Mutating a minibinder against a bacterial CaMKII association-domain protein

The target is a protein from Pseudomonadota that contains a calcium/calmodulin-dependent protein kinase II (CaMKII) association domain.

Target sequence: MRYLTLIPFACALLASNVHAATSEPCHAASEKEIAGLFDRWNASLQTGNPAKVVANYASKSVLLPTLSNKPRLTADEKADYFVHFLEGKPVGSIDSRSIEVDCNSAVDAGLYTFKFADGKQVKARYTFTYKWSKGQWLITSHHSSAMPEKG

Starting minibinder, 88 residues: QSPFQQFLQLLRQAGRNPTFDQFRRVVQTFLRRQGRRIDDSPENRRLLMLMLYKYNKETNEGSEQKEHIFELFQEFLRQLREQRQRNQ

This is the structural model for those sequences.
């Protein structure tokens, strides 16, 4: 009885305290929760407000948009892109999707289509990466590229 | 009451994070009271969206200093006049 209570148990308690000081606890997310992040981003487009769209992005994040050679690293650079994108009143829908969820990070990649107010539609390939921090999921990277094949 | 104070009063009624349509109606109401108007051209929509972004940036950063909002208001009026001159 004395051998079990004195030495191993004290070491385990010290290790537990160190872990509590060093990392964000794992947020258990479902694929449904991650899929909802596109819905949040798409709903922000419906506001027409660039600040609400940019709010989906982490402060340290990159947007690689389909129609510009310039990566958008800052909030102002992202807003500058969305001012033009929002002009057409885009509404997005997911055509196909693959989601991977890890502790406090996720990837959502696939194909989406935007329908614009003038009736035009644009299909693109996308990747969103996300990080959970301080009670929310934010986009850490967003890549959107044109469909390369004609048909 | 100055034109800026009238604009600020209308803008506060629209709320802290207005939609584009809410913000556009504020600007249209303000301009109409000044005997002016703004059409729905692509250039004017982009101008209004950029103004809305800058306004929300000031309010979301906790800065509601009238001086910063006044500078945005003056820049907006300047850009609107320049676009009208280019379109004539």
């Amino acid at each position: 009885m004395r051998y079990l209570t004195l030495i191993p148990f004290a070491c385990a308690l010290l290790a537990s305290n160190v872990h509590a000081a060093t990392s964000e606890p794992c947020h258990a997310a479902s694929e449904k929760e991650i899929a909802g992040l596109f819905d949040r981003w798409n709903a922000s487009l419906q506001t027409g407000n660039p600040a609400k769209v940019v709010a989906n992005y982490a402060s340290k994040s990159v947007l690689l948009p389909t129609l510009s050679n310039k990566p958008r690293l800052t909030a102002d650079e992202k807003a500058d892109y969305f001012v033009h994108f929002l002009e057409g009143k885009p509404v997005g829908s997911i055509d196909s999707r693959s989601i991977e969820v890890d502790c406090n990070s996720a990837v959502d990649a696939g194909l989406y289509t935007f329908k614009f107010a003038d009736g035009k539609q644009v299909k693109a390939r996308y990747t969103f990466t996300y990080k959970w921090s301080k009670g929310q999921w934010l986009i850490t990277s967003h890549h959107s590229s044109a469909m390369p094949e004609k048909g | 009451q100055s034109p800026f104070q009238q604009f600020l009063q209308l803008l506060r009624q629209a709320g802290r994070n207005p939609t584009f349509d809410q913000f556009r109606r504020v600007v249209q109401t303000f301009l109409r009271r000044q005997g002016r108007r703004i059409d729905d051209s692509p250039e004017n929509r982009r101008l209004l969206m950029l103004m809305l972004y800058k306004y929300n940036k000031e309010t979301n950063e906790g800065s509601e200093q009238k001086e910063h909002i006044f500078e945005l208001f003056q820049e907006f009026l300047r850009q609107l006049r320049e676009q009208r001159q280019r379109n004539q």

The site is mostly helical and spans two stretches of the target, Thr47 to Lys52 and Ala75 to Glu87. The binder meets it with helix 3 and with residues 17 to 20, where a loop enters helix 2. Each design mutates the template, meaning the best binder so far. All structures and binding effects here are computed, and confirming them would take experiments.

How does binding compare with the template's after mutating proline 42 to arginine, arginine 45 to lysine and tyrosine 53 to isoleucine?

Result: Predicted binding is far weaker, with no reliable placement on the target. Of these helix 3 residues, Tyr53 does the most, lying against the target's Pro50, Ala51, Asp76 and Ala79 and hydrogen bonding to Asp76. Losing its ring and hydroxyl is a plausible cause, though the other mutations may contribute.

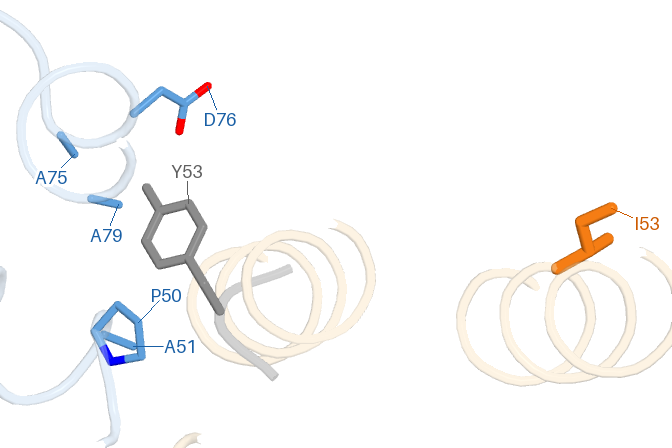
Tyrosine 53 (gray) to isoleucine (orange), overlaid on the template's pose, with target Pro50, Ala51, Asp76 and Ala79 in blue. Each close-up shows one of several predicted models, with close polar atoms joined by dashes; some don't hold up in repeat predictions, and the text doesn't count them.

Would asparagine 17 to isoleucine, phenylalanine 20 to histidine and asparagine 56 to glycine be a step backward?

Result: Yes, modelled binding worsens greatly, and the pose becomes uncertain. In the template, Asn17 touches target Lys52, Phe20 meets target Thr47 and Gly48, and Asn56 hydrogen bonds to target Asn49. Glycine has no side chain to offer and may also loosen helix 3.

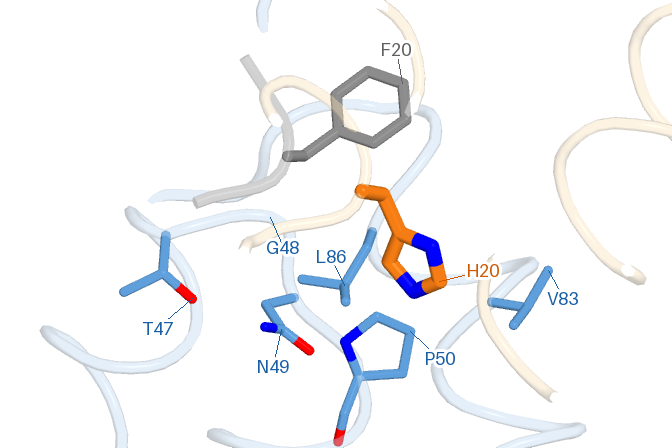
Phenylalanine 20 to histidine, overlaid on the template's pose near target Thr47 and Gly48.

Is binding impaired by phenylalanine 20 to leucine and arginine 45 to tyrosine?

Result: Yes, it is predicted to be impaired. Leu20 loses the backbone hydrogen bond to target Thr47 and the contact with Gly48, while Tyr45 leans on target Glu87. The binder shifts: its loop lets go, and its Glu67 and Phe70 reach the target instead, apparently a poor exchange.

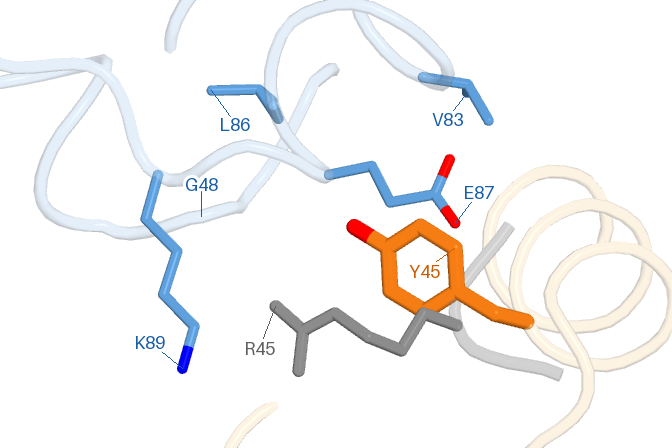
Arginine 45 to tyrosine, with target Glu87 and Lys89.

How does a design with proline 18 to alanine and lysine 57 to glutamate stack up against the template?

Result: Roughly level in computed binding, and the template stays. Ala18 keeps the backbone hydrogen bond to target Asn49. Glu57 replaces a salt bridge to target Asp76 with a pairing of like charges, which suggests that the bridge is dispensable.

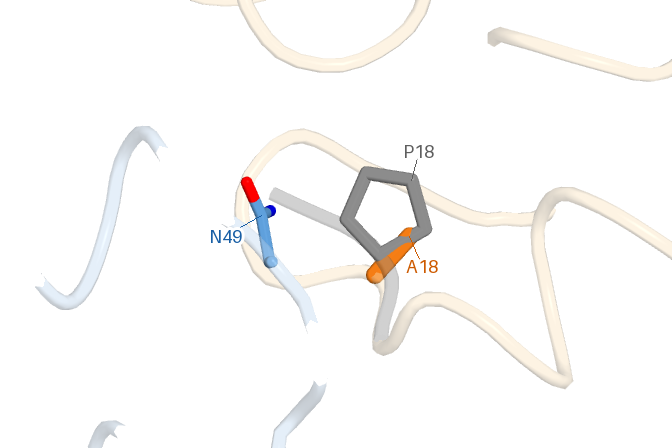
Proline 18 to alanine, beside target Asn49.

Would you expect proline 42 to alanine and leucine 52 to lysine to help the binder engage?

Result: No, they are expected to hinder it severely, leaving no dependable pose. The template's Pro42 only grazes target Glu87, while its Leu52 rests on target Asn49. A charge may be unwelcome at 52, or proline may help shape helix 3.

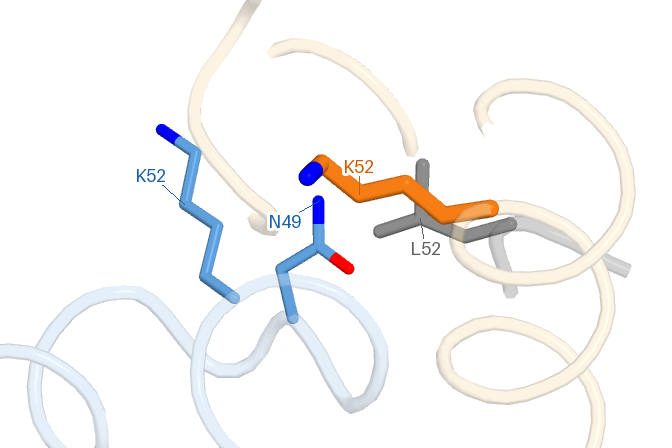
Leucine 52 to lysine, overlaid on the template's pose near target Asn49 and Lys52.

Would leucine 50 to arginine and glutamine 74 to aspartate help or hurt the interaction?

Result: Help, by prediction, and this design becomes the template. Leu50 hardly reaches target Val83, whereas the longer Arg50 settles against it. Position 74, in helix 4, has no lasting target contact before or after. The added packing may explain the gain, but neither mutation is tested alone.

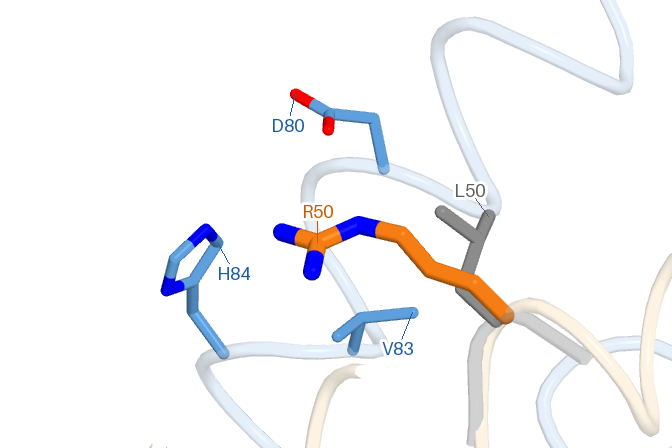
Leucine 50 to arginine, with target Asp80, Val83 and His84.

How does a design with proline 18 to leucine, arginine 50 to leucine and asparagine 56 to valine bind compared with the template?

Result: It is modelled to bind much more weakly, and its position is unclear. Leu50 reverses the arginine mutation near target Val83, and Val56 cannot make a side-chain hydrogen bond to target Asn49. Replacing Pro18 may also disturb the binder's loop.

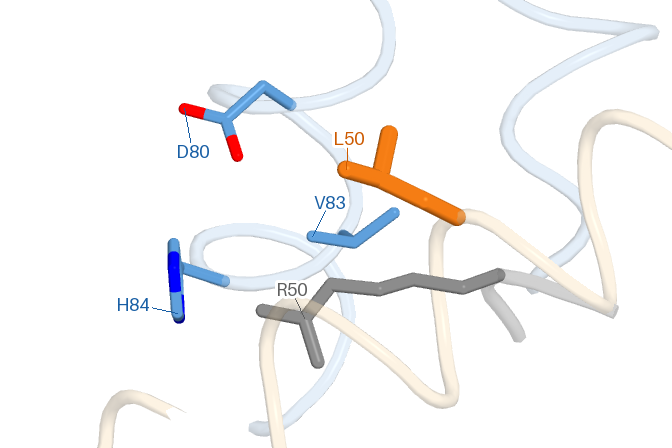
Arginine 50 to leucine, with target Asp80, Val83 and His84.

Would phenylalanine 20 to tyrosine and tyrosine 53 to lysine set the binder back?

Result: Yes, predicted binding falls sharply, with no trustworthy pose. Lysine could in principle pair with target Asp76, but it lacks the broad ring that covers the target's Pro50, Ala51 and Ala79. The new hydroxyl at binder position 20 may share the blame.

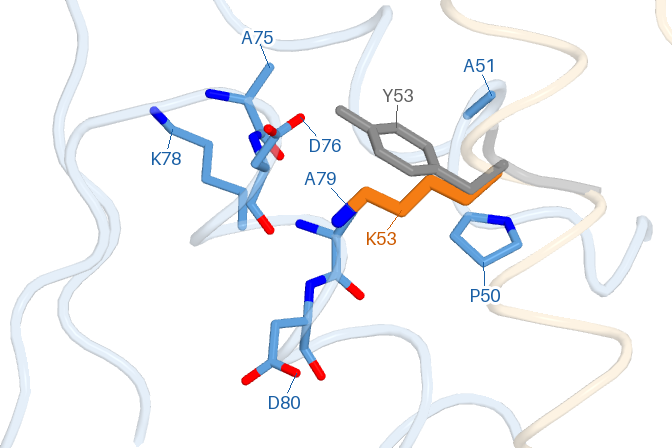
Tyrosine 53 to lysine, overlaid on the template's pose near target Pro50, Ala51, Asp76 and Ala79.

Do proline 18 to serine, proline 42 to glutamine and arginine 50 to isoleucine impair binding?

Result: Yes, computed binding is badly impaired, and the binder cannot be placed with confidence. Removing both prolines may loosen its backbone, and the shorter isoleucine may not reach target Val83 as arginine does.

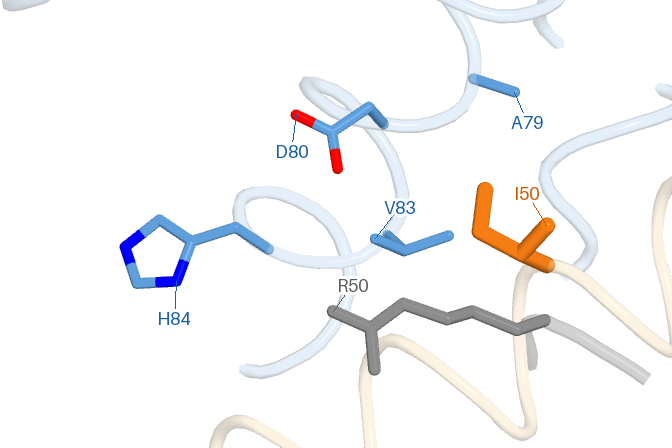
Arginine 50 to isoleucine, with target Ala79, Asp80, Val83 and His84.

Where does a design with methionine 49 to arginine and glutamine 65 to aspartate stand against the template?

Result: Ahead in predicted binding, so both mutations carry forward. Arg49, in helix 3, keeps methionine's packing against target Pro50, Val83 and Leu86, and adds a hydrogen bond to the target's Gly48 backbone and a salt bridge to its Glu87. The binder's Arg45 also takes over from Arg46 in pairing with that glutamate. Arginine's hydrocarbon stem and charged tip seem to suit this hydrophobic patch with a polar rim, although Asp65, in a loop without steady target contact, could help indirectly.

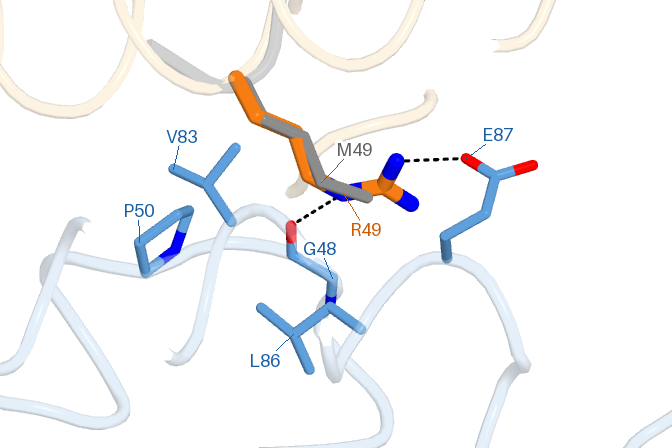
Methionine 49 to arginine, with target Gly48, Pro50, Val83, Leu86 and Glu87.

Should asparagine 17 to tyrosine and threonine 19 to serine help the binder engage?

Result: No, modelled engagement seems unaffected, and the template is kept. Tyr17 lies against target Lys52 in place of a backbone hydrogen bond, and Ser19 touches target Thr47 as threonine does. Both loop positions appear to allow some variety.

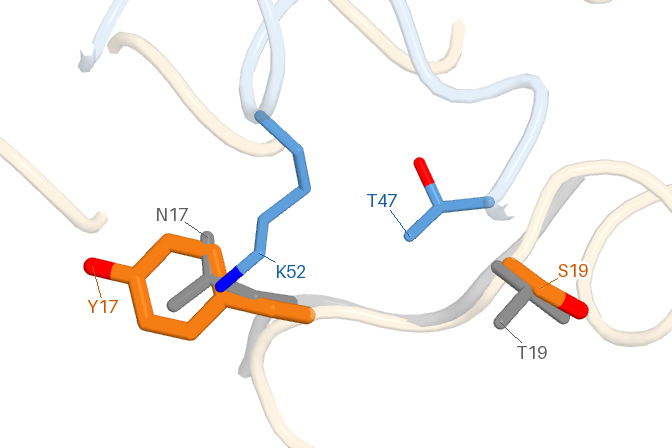
Asparagine 17 to tyrosine and threonine 19 to serine, with target Thr47 and Lys52.

Would asparagine 56 to threonine, threonine 59 to valine and glutamate 67 to arginine help or hurt?

Result: They are predicted to help, and all three enter the template. Like asparagine, Thr56 hydrogen bonds to target Asn49 and sits against target Ala51. Binder positions 59, in helix 3, and 67, in helix 4, make no persistent target contact in either design. The contacts do not explain this gain.

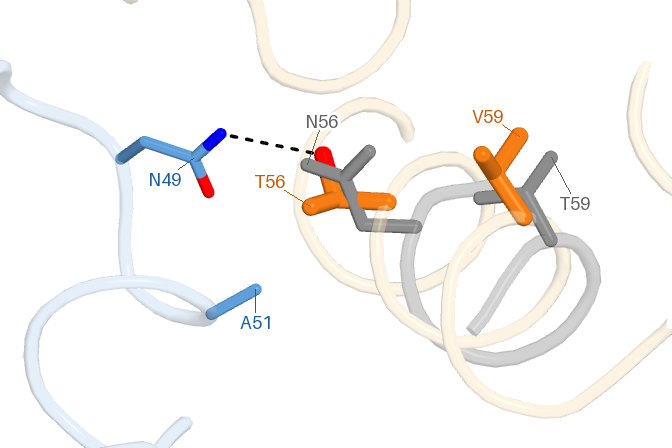
Asparagine 56 to threonine and threonine 59 to valine, with target Asn49 and Ala51.

How does binding compare with the template's after phenylalanine 20 to methionine and arginine 49 to phenylalanine?

Result: It is computed to be far weaker, and no clear pose emerges. Phe49 cannot reproduce arginine's polar bonds to target Gly48 and Glu87, and Met20 removes the ring that rests on that glycine. Either loss could matter.

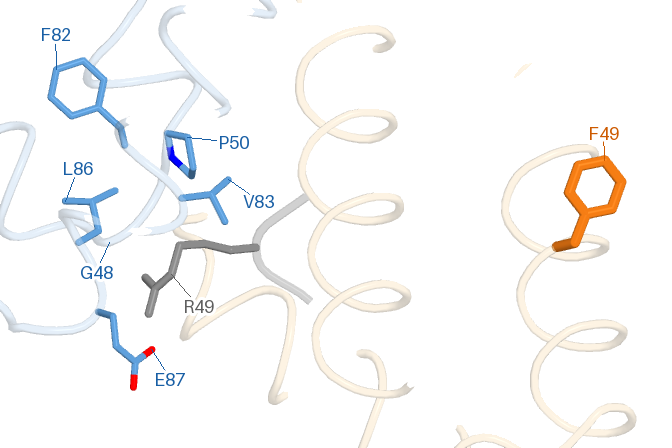
Arginine 49 to phenylalanine, overlaid on the template's pose near target Gly48, Pro50, Val83 and Glu87.

Would proline 18 to threonine, arginine 45 to methionine and arginine 46 to phenylalanine be a step backward?

Result: Yes, a large one in predicted binding, with the pose unresolved. The template's Arg45 pairs with target Glu87, and its Arg46 lies along target Val83 and His84. Removing two positive charges near that glutamate is probably costly, though the loop mutation may be too.

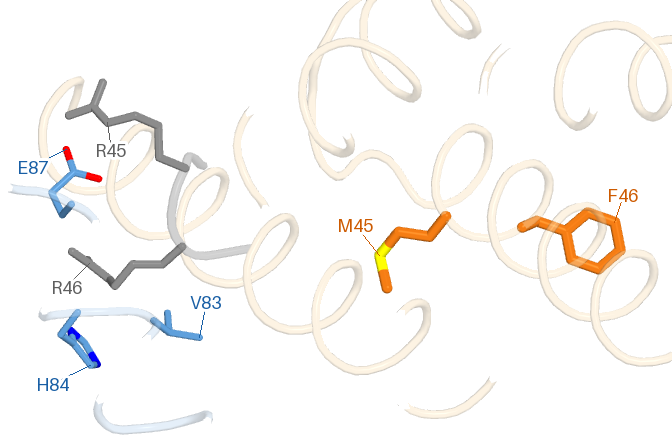
Arginine 45 to methionine and arginine 46 to phenylalanine, overlaid on the template's pose near target Val83, His84 and Glu87.

Is binding impaired by phenylalanine 20 to tryptophan and arginine 50 to glutamate?

Result: No, it is predicted to be preserved, and the template is unchanged. Trp20 keeps phenylalanine's contacts with target Thr47 and Gly48. Glu50 still leans on target Val83, and the binder's Lys54 gains a salt bridge to target Asp76. Reach may therefore matter more than charge at position 50.

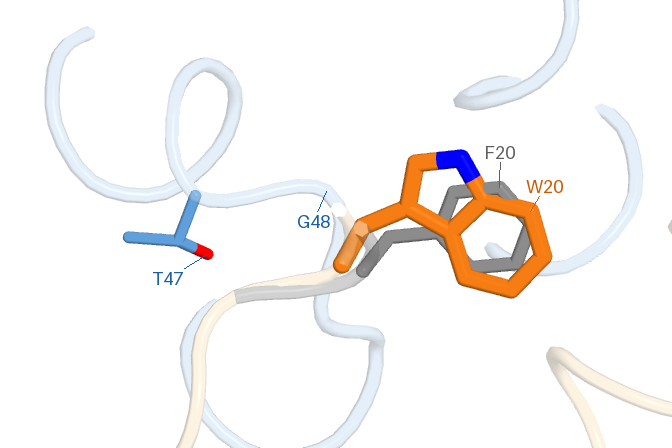
Phenylalanine 20 to tryptophan, with target Thr47 and Gly48.

How does a design with threonine 19 to serine, arginine 49 to phenylalanine and arginine 50 to isoleucine measure up to the template?

Result: Far behind in modelled binding. Phe49 still touches target Pro50 and Val83 but loses Gly48, Leu86 and Glu87. The binder's Ile50 and Arg46 come away from target Val83, and its Ser19 from target Thr47. Since Ser19 is tolerated in an earlier design, the helix 3 mutations are the likelier cause.

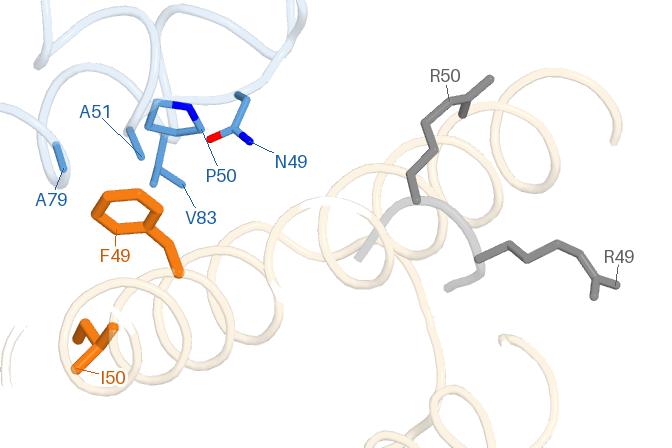
Arginine 49 to phenylalanine and arginine 50 to isoleucine, with the template overlaid on the variant's pose near target Pro50 and Val83.

The best design overall is the template that gains Thr56, Val59 and Arg67 on top of Arg50, Asp74, Arg49 and Asp65. It is predicted to bind far better than the starting binder, with a confidently modelled interface.

Final sequence: QSPFQQFLQLLRQAGRNPTFDQFRRVVQTFLRRQGRRIDDSPENRRLLRRMLYKYTKEVNEGSEDKRHIFELFDEFLRQLREQRQRNQ

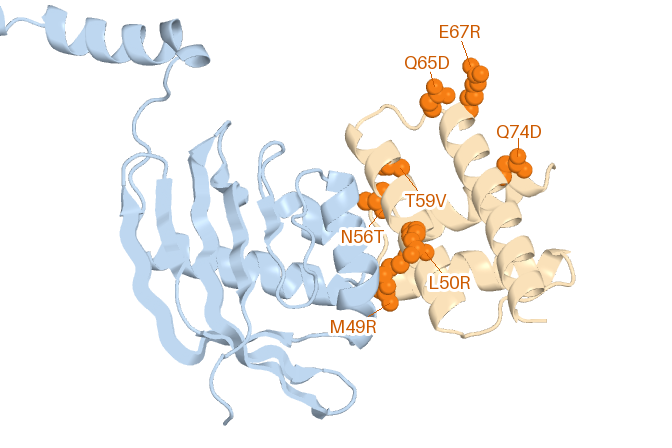
The final complex, with the target pale blue, the binder pale orange and side chains that differ from the start as orange spheres.

What does this target want from a binder? The predictions favor a helix that covers the target's Pro50, Ala51, Val83 and Leu86 while bonding to the polar groups around them. On the binder, that means arginine at 49, supported by arginines at 45 and 46 near target Glu87, and a long side chain such as arginine or glutamate at 50. It also means leucine at 52, tyrosine at 53 and a small hydrogen-bonding residue at 56. Beside the helix, they favor loop backbone bonds to the target and phenylalanine or tryptophan at binder position 20, with more freedom at 17, 19 and 57.

The predictions disfavor designs that replace Tyr53 or Pro42, put hydrophobic residues at 45 and 46, or carry phenylalanine at 49, isoleucine at 50, lysine at 52, or glycine or valine at 56. The same holds for histidine, leucine, tyrosine or methionine at 20. Every design combines mutations, so each preference at a single position remains an inference.